# A minibinder against a Spirotrichea START domain protein

The starting design was a 73-residue helical minibinder, modelled against a START domain-containing protein from Spirotrichea.

Target sequence: MVESNLQELTSRLQSEKDWHQSAIFTEKGEILANIKAVLKPDEIQFYIKAYDDRDTTVGEGFYINDVHFDVHRFHPPLIYGRRGGPDDGEGIALCRVKPRTQVGDERYWYLLITYLLPILSAKAVPQMVKFSETYRKNNNLYHYILVGNPE

Starting design: SRREEIIEGYQEFLAEAIALYGEEGDPERGIEVLERALARAADDGDSDDDEDPDDLRIQARLLLAFLRRKAAQ

Binder helix 3 supplied most of the interface. Its Leu62, Leu63 and Phe66 covered parts of the target's hydrophobic Leu117–Leu120 loop, Gln59 hydrogen-bonded to the backbone just beyond it, Ala65 touched target Pro86, and Arg69 paired with target Asp87. From helix 1, Ile18 and Tyr21 leaned on target Pro118, while Asp55, in the binder's acidic loop, formed a salt bridge with target Arg73.

All structures and effects on binding described here were computed, not measured.

## The hydrophobic patch and its rim

Round 1. In the Leu62Asp variant, predicted recognition of the target was far poorer than in the starting design. Leu62 had nestled against target Arg82, Pro86 and Leu117, and the variant could not be placed reliably. Burying a carboxylate beside proline and leucine probably cost more than the nearby arginine could repay.

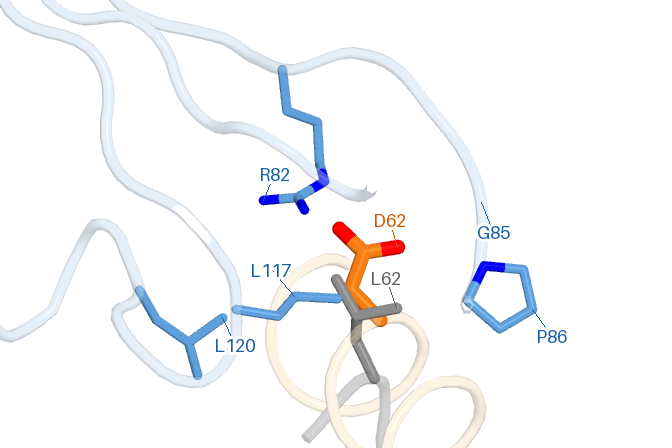
Leu62Asp near target Arg82, Pro86 and Leu117, with the old side chain gray, the new one orange and target residues blue. In every panel, a dashed line is a polar contact in that particular model; only those that persist from model to model count as bonds in the text.

Round 2. For the mutations Leu63Ile and Phe66Val, the computed call was greatly weakened binding. Both original helix 3 residues had touched target Pro118, with Leu63 also reaching target Leu120 and Phe66 target Leu117. No dependable binding mode emerged. Beta-branched side chains suit helices less well and may have covered this patch poorly, but the two effects could not be separated.

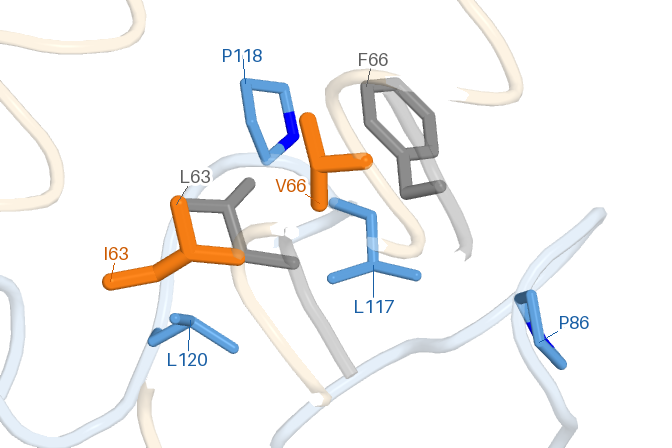
Leu63Ile and Phe66Val laid onto the earlier design's pose, beside target Leu117, Pro118 and Leu120.

Round 3. The binder bearing Asp55Val was predicted to stick to the target worse than the starting design. Valine could not reproduce the loop aspartate's salt bridge with target Arg73. That loss was a plausible cause, although the variant's position on the target remained uncertain.

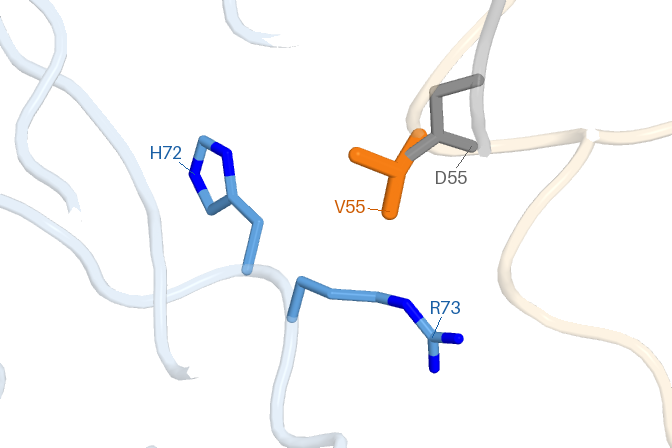
Asp55Val with target His72 and Arg73.

Round 4. Ile18Trp likely made a looser binder, according to the prediction. Isoleucine had rested on target Pro118 from helix 1. The much larger indole may have been hard to accommodate there, but the modelled complex was too uncertain to show it.

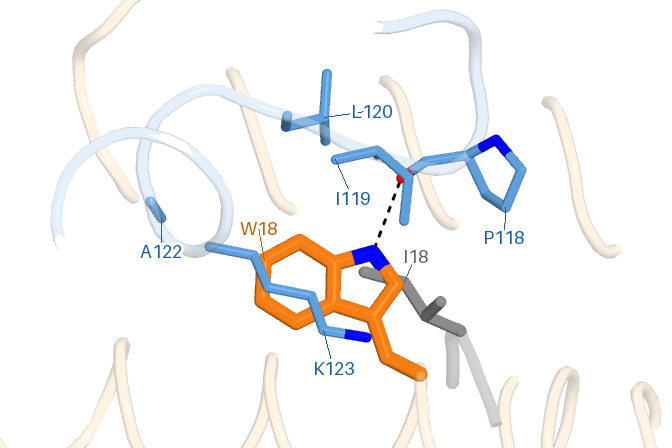
Ile18Trp near target Pro118, Ile119 and Lys123.

Round 5. After Leu62Tyr and Ala65Phe, modelled binding deteriorated sharply. Leu62 and Ala65 had both met target Pro86, with the leucine also touching target Arg82 and Leu117. No convincing pose was found for the variant. Aromatic rings on successive helical turns may have crowded this surface, though either mutation could have been responsible.

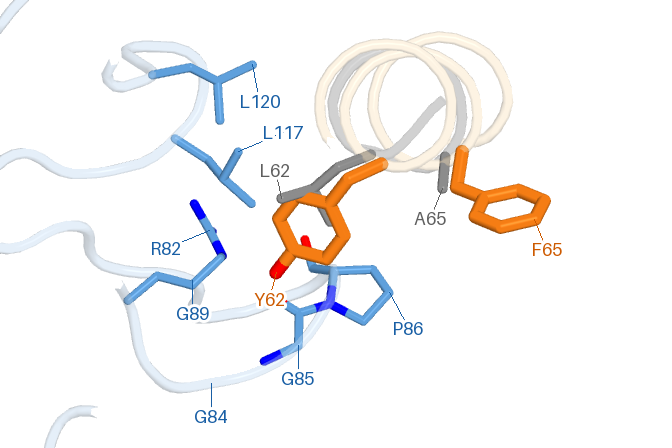
Leu62Tyr and Ala65Phe beside target Arg82, Pro86 and Leu117.

Round 6. The bottom line on Gln59Arg was much poorer predicted binding. Gln59 had lain against target Leu120 and Ser121 and hydrogen-bonded to the backbone of target Ser121 and Ala122. The variant had no trustworthy placement. A glutamine amide can both accept and donate hydrogen bonds, whereas arginine's longer side chain only donates, so it probably could not serve the same backbone groups.

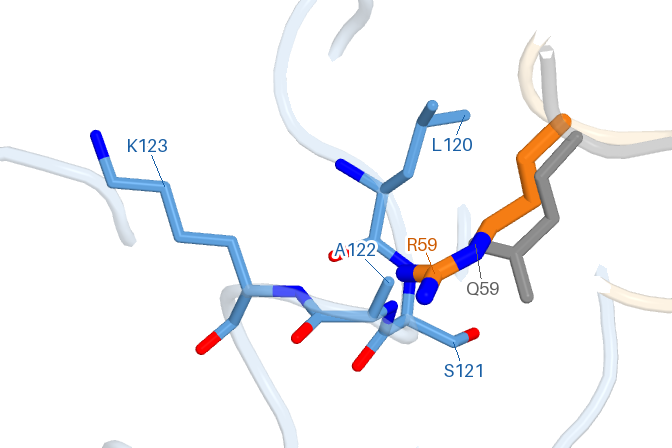
Gln59Arg laid onto the earlier design's pose, near target Leu120, Ser121 and Ala122.

Round 7. In the Leu63Ala variant, computed recognition was far poorer, and the starting design remained the best design so far. Leu63 had spanned target Pro118 and Leu120. The new contacts could not be assigned, but a methyl group was presumably too short to cover that nonpolar surface.

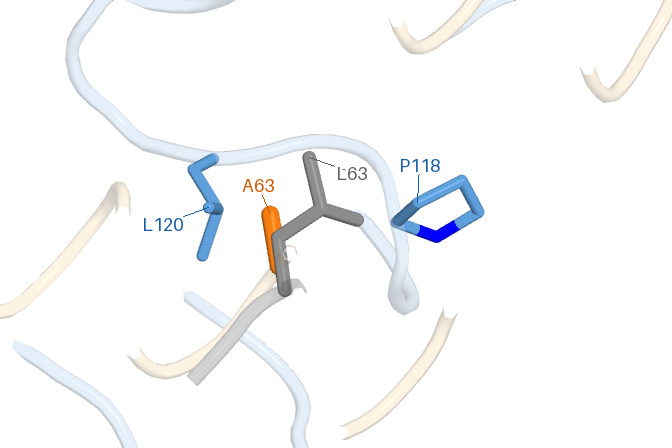
Leu63Ala with target Pro118 and Leu120.

## The acidic loop and helix 1

Round 8. For the mutation Asp54Arg, the computed call was greatly improved binding, and it was carried forward. Asp54 had only grazed target Arg73 and Tyr80, and the arginine made no persistent contact. The loop changed partners, however: binder Glu51 and Asp52 formed salt bridges with target Arg73, replacing the one from binder Asp55. The benefit therefore seemed indirect, perhaps because a positive charge eased repulsion within this very acidic loop and let it settle differently.

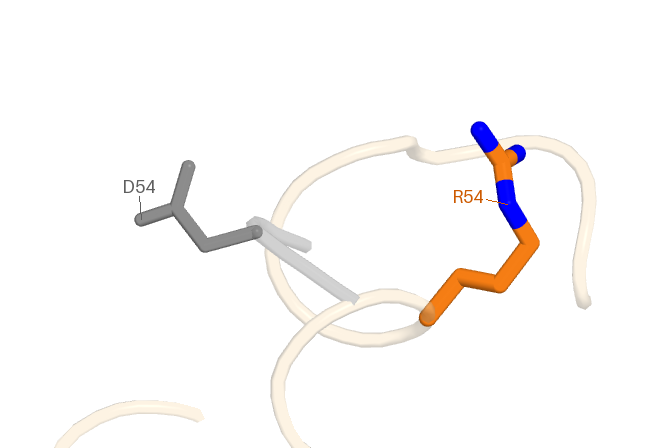
Asp54Arg, with the old binder laid onto the new pose and no target residue close enough to draw.

Round 9. The binder bearing Ile18Leu was predicted to stick better than the best design so far, and replaced it. Leucine kept the contact with target Pro118 and also reached target Lys123, suggesting that branching farther from the backbone fitted this site better. Elsewhere, binder Glu51 gained a hydrogen bond to target His75. Helix 3 packing also rearranged, with Leu62 trading target Pro86 and Leu117 for target Leu120.

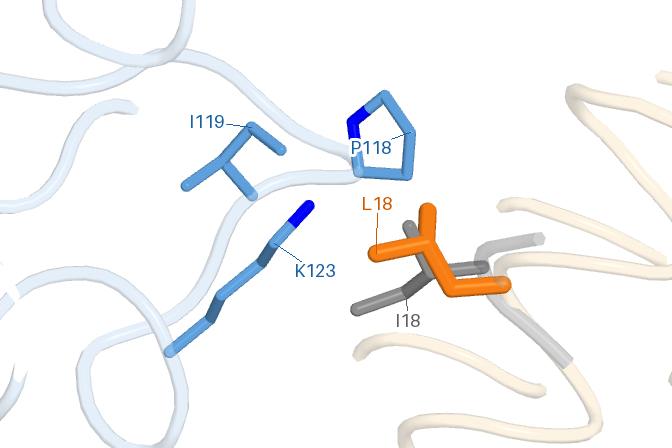
Ile18Leu beside target Pro118, Ile119 and Lys123.

Round 10. Asp52Met with Phe66Ile was expected to make a far looser binder. The pair removed a carboxylate that had paired with target Arg73 and a ring that had covered target Leu117 and Pro118. Either loss could have mattered, and there was no reliable pose to help distinguish them.

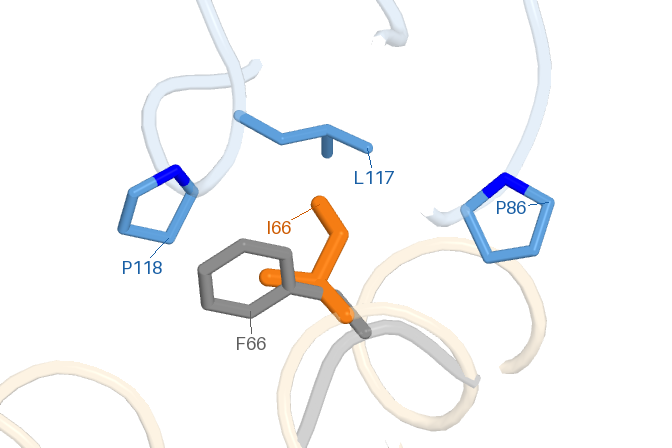
Phe66Ile laid onto the earlier design's pose, near target Pro86, Leu117 and Pro118.

Round 11. After Leu18Tyr and Asp52Gln, predicted binding deteriorated severely. Tyrosine kept leucine's partners, added target Ile119 and Leu120, and hydrogen-bonded to that loop's backbone. Gln52 still touched target Arg73 but lacked the salt bridge, and binder Glu51 lost its hydrogen bonds to target Arg73 and His75. A loosened acidic loop or excess bulk at position 18 may have outweighed the added contacts.

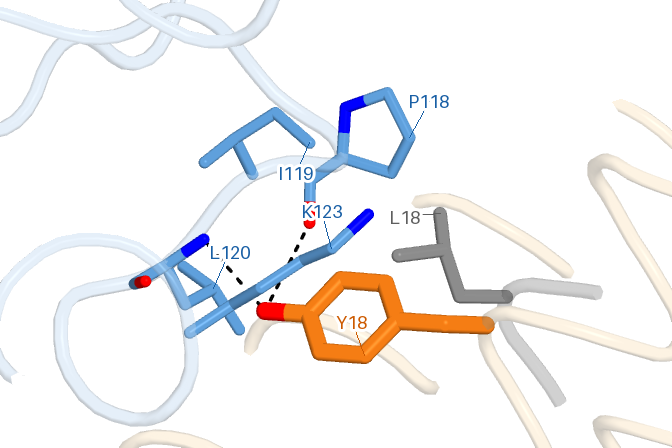
Leu18Tyr with target Pro118, Ile119, Leu120 and Lys123.

Round 12. The verdict on Glu51Gln with Asp55Asn was much poorer computed binding. Glu51 had held target Arg73 and His75, whereas Gln51 had no lasting partner. Asn55 hydrogen-bonded to target Arg73, which the aspartate had simply touched. The binder shifted, and its Asp46 replaced Asp52 in pairing with that arginine. Neutralizing the two acids apparently disturbed the loop's alignment, though their separate roles were unresolved.

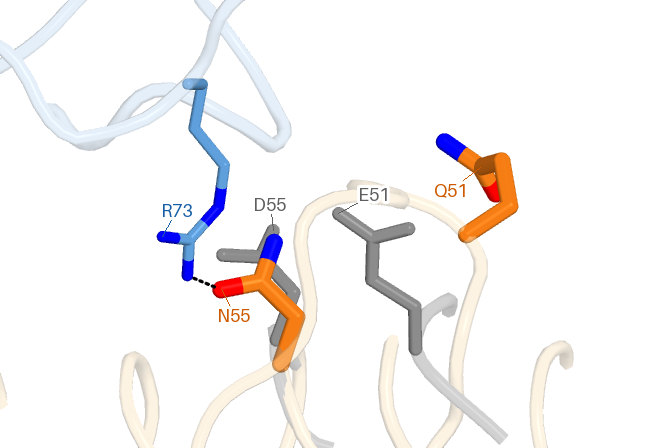
Glu51Gln and Asp55Asn near target Arg73, with the old binder laid onto the new pose.

## The periphery of the interface

Round 13. In the variant with Phe13Ala and Asp43Arg, predicted recognition improved over the best design so far, and both mutations were kept. Neither position, in helices 1 and 2 respectively, engaged the target consistently before or after. Binder Leu62 regained target Pro86 and Leu117, and binder Leu63 regained target Leu120. An adjustment within the helical bundle was possible, but the contacts did not reveal which mutation helped.

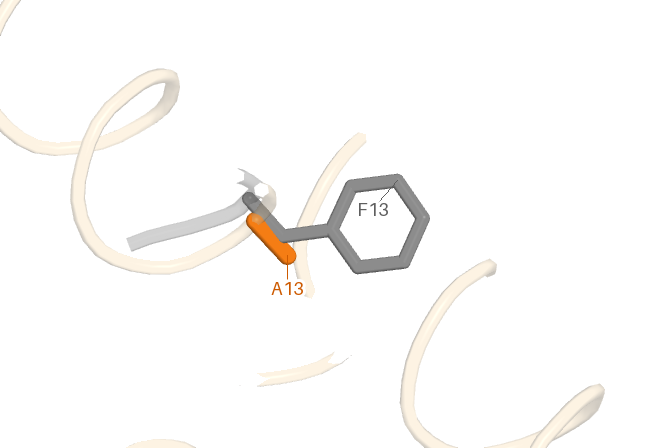
Phe13Ala, with no target residue close enough to draw.

Round 14. For Gly22Gln with Ile58Gly, the computed call was improved binding, and this variant became the best design so far. Neither original residue had a regular target partner. Gln22 now reached target Pro118 from helix 1, while Gly58 in helix 3 just brushed target Arg82. Binder Asp55 came against target His72, and binder Arg54 against target Arg73 despite their like charges. Binder Leu62 and Leu63 let go of target Arg82 and Leu120, respectively. Fuller enclosure of the proline or a repositioned loop could have helped, but neither mutation was tried alone.

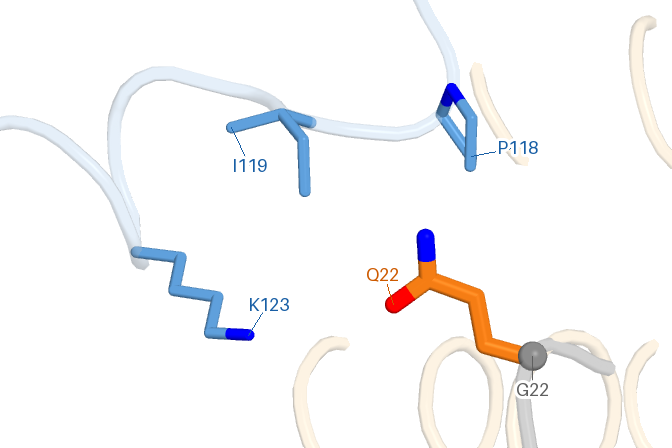
Gly22Gln beside target Pro118, Ile119 and Lys123.

## Around target Pro118 and Arg82

Round 15. The binder bearing Tyr21Ile and Leu62Met was predicted to stick far worse than the best design so far. Position 21 still touched target Pro118, and position 62 still met target Gly85, Pro86 and Leu117. Binder Gln22 left target Pro118 to hydrogen-bond with target Asp18 and Lys123. With the mutated sites keeping their partners, the contacts did not readily explain so large a drop.

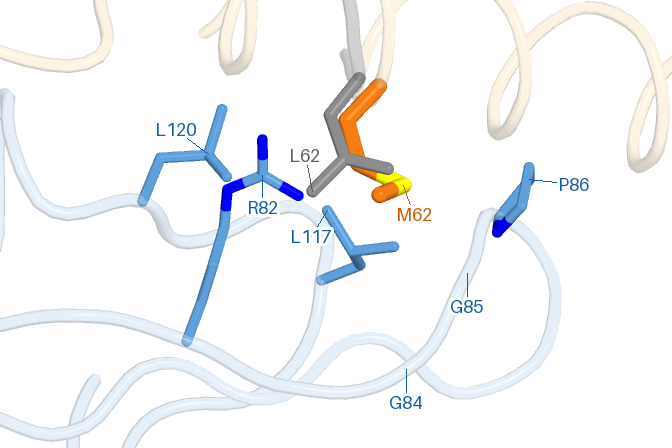
Leu62Met among target Gly85, Pro86 and Leu117.

Round 16. Gly58Trp with Phe66Leu was expected to make a much looser binder. Tryptophan reached target His72 and Arg82, while binder Asp55 lost its packing against that histidine and binder Arg54 left target Arg73. Leu66 retained target Pro118 but lost the ring's contact with target Leu117. The indole may have displaced the binder's loop, the leucine may have left the patch partly uncovered, or both.

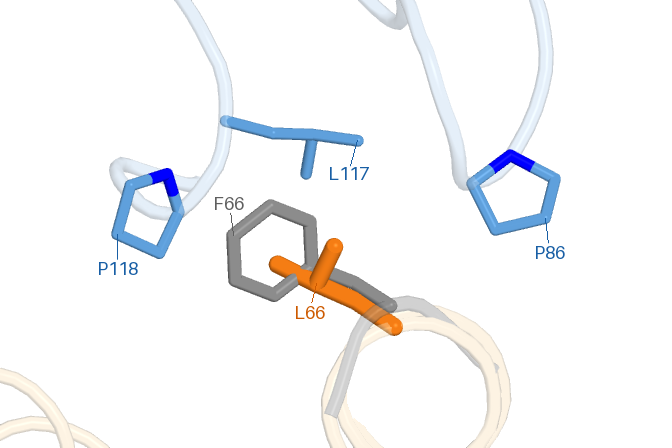
Phe66Leu near target Pro86, Leu117 and Pro118.

Round 17. After Tyr21Phe, modelled binding deteriorated. The ring still lay on target Pro118, and binder Leu62 gained a contact with target Arg82. Only a hydroxyl had been removed, so that group appeared useful, although no hydrogen bond from it to the target was seen to explain why.

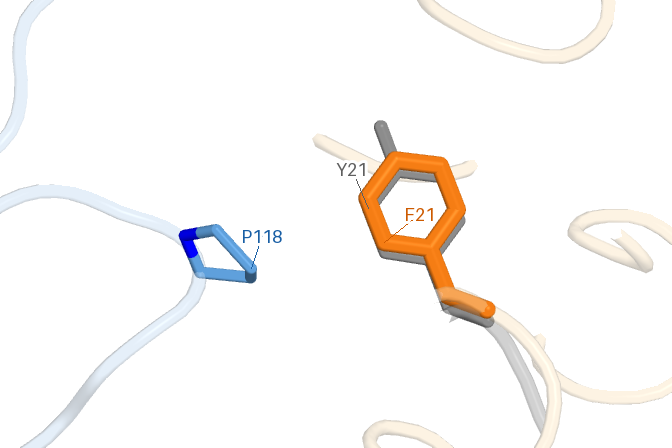
Tyr21Phe against target Pro118.

Round 18. The bottom line on Arg54His with Leu62Tyr was far poorer predicted binding. Where arginine had rested on target Arg73, histidine only skimmed it and target Tyr80. Tyr62 lost leucine's contact with target Pro86 but spread onto target Arg82, Gly84 and Leu120, hydrogen-bonding to the backbone of target Arg83 and Gly84. As in round 5, tyrosine may have been too large here, but both tests included a second mutation.

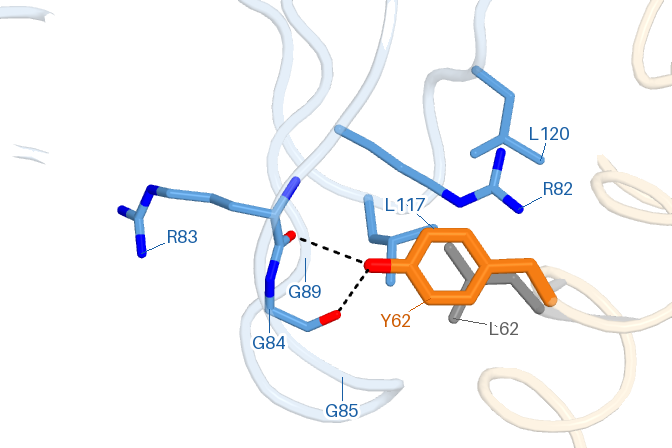
Leu62Tyr with target Arg82, Arg83, Gly84, Gly85 and Leu117.

Round 19. In the Asp55Phe variant, computed recognition was poorer than in the best design so far. Asp55 had hydrogen-bonded to target His72 and formed a salt bridge with target Arg82. Phenylalanine instead lay against target Arg73, Tyr80 and Ser121, while binder Glu51 and Asp52 paired with target Arg73. As with valine in round 3, a nonpolar side chain seemed an inadequate substitute for the carboxylate.

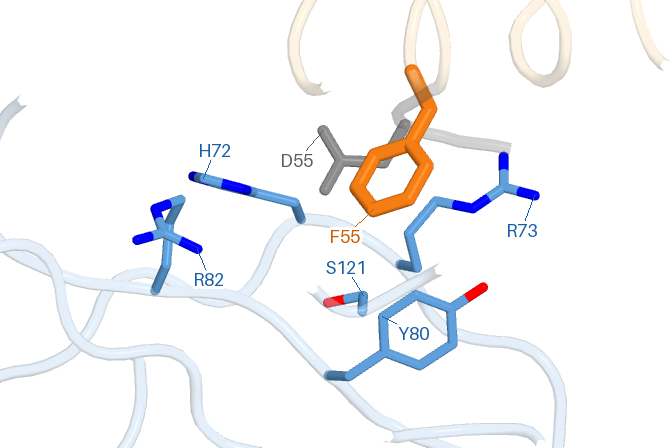
Asp55Phe near target His72, Arg73, Tyr80, Arg82 and Ser121.

## The interface as a whole

The best design overall came from round 14 and was predicted to bind far better than the start. It carried Phe13Ala, Ile18Leu, Gly22Gln, Asp43Arg, Asp54Arg and Ile58Gly.

Final design: SRREEIIEGYQEALAEALALYQEEGDPERGIEVLERALARAARDGDSDDDEDPRDLRGQARLLLAFLRRKAAQ

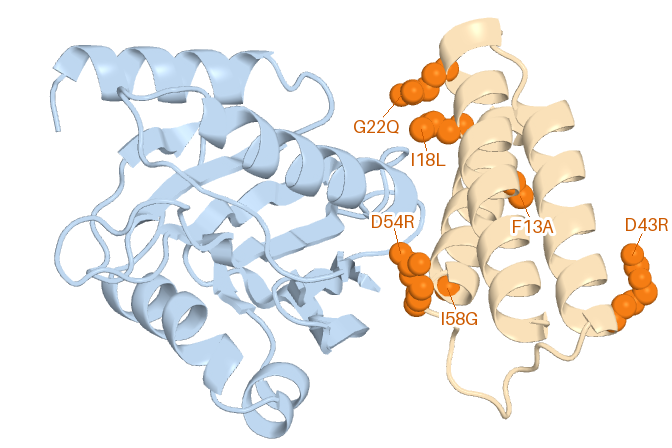
The whole final complex, with the target pale blue, the binder pale orange and side chains that differ from the start as orange spheres.

The predictions favored a binder that closely covered the target's Leu117–Pro118 patch and neighbouring Pro86. On helix 3, that meant leucine at 62 and 63, phenylalanine at 66 and a small alanine at 65, although the last two were only changed alongside other positions. On helix 1, leucine was preferred at 18 and tyrosine at 21. Gln22 added to this cover, but its predicted benefit could not be separated from that of Gly58, just as Ala13 and Arg43 were only tested together.

At the rim, the predictions favored glutamine at binder position 59, for the backbone of target Ser121 and Ala122, and aspartate at 55, for target His72 and Arg82. Binder Arg69 paired with target Asp87 but was never varied. The loop fared best with arginine at 54 and its other acids retained. The changes to avoid were a negative charge at 62, a shortened side chain at 63, arginine at 59, tryptophan at 18, loss of the hydroxyl at 21 and nonpolar residues at 55. Newly introduced aromatic rings often added contacts, yet no variant carrying one improved predicted binding.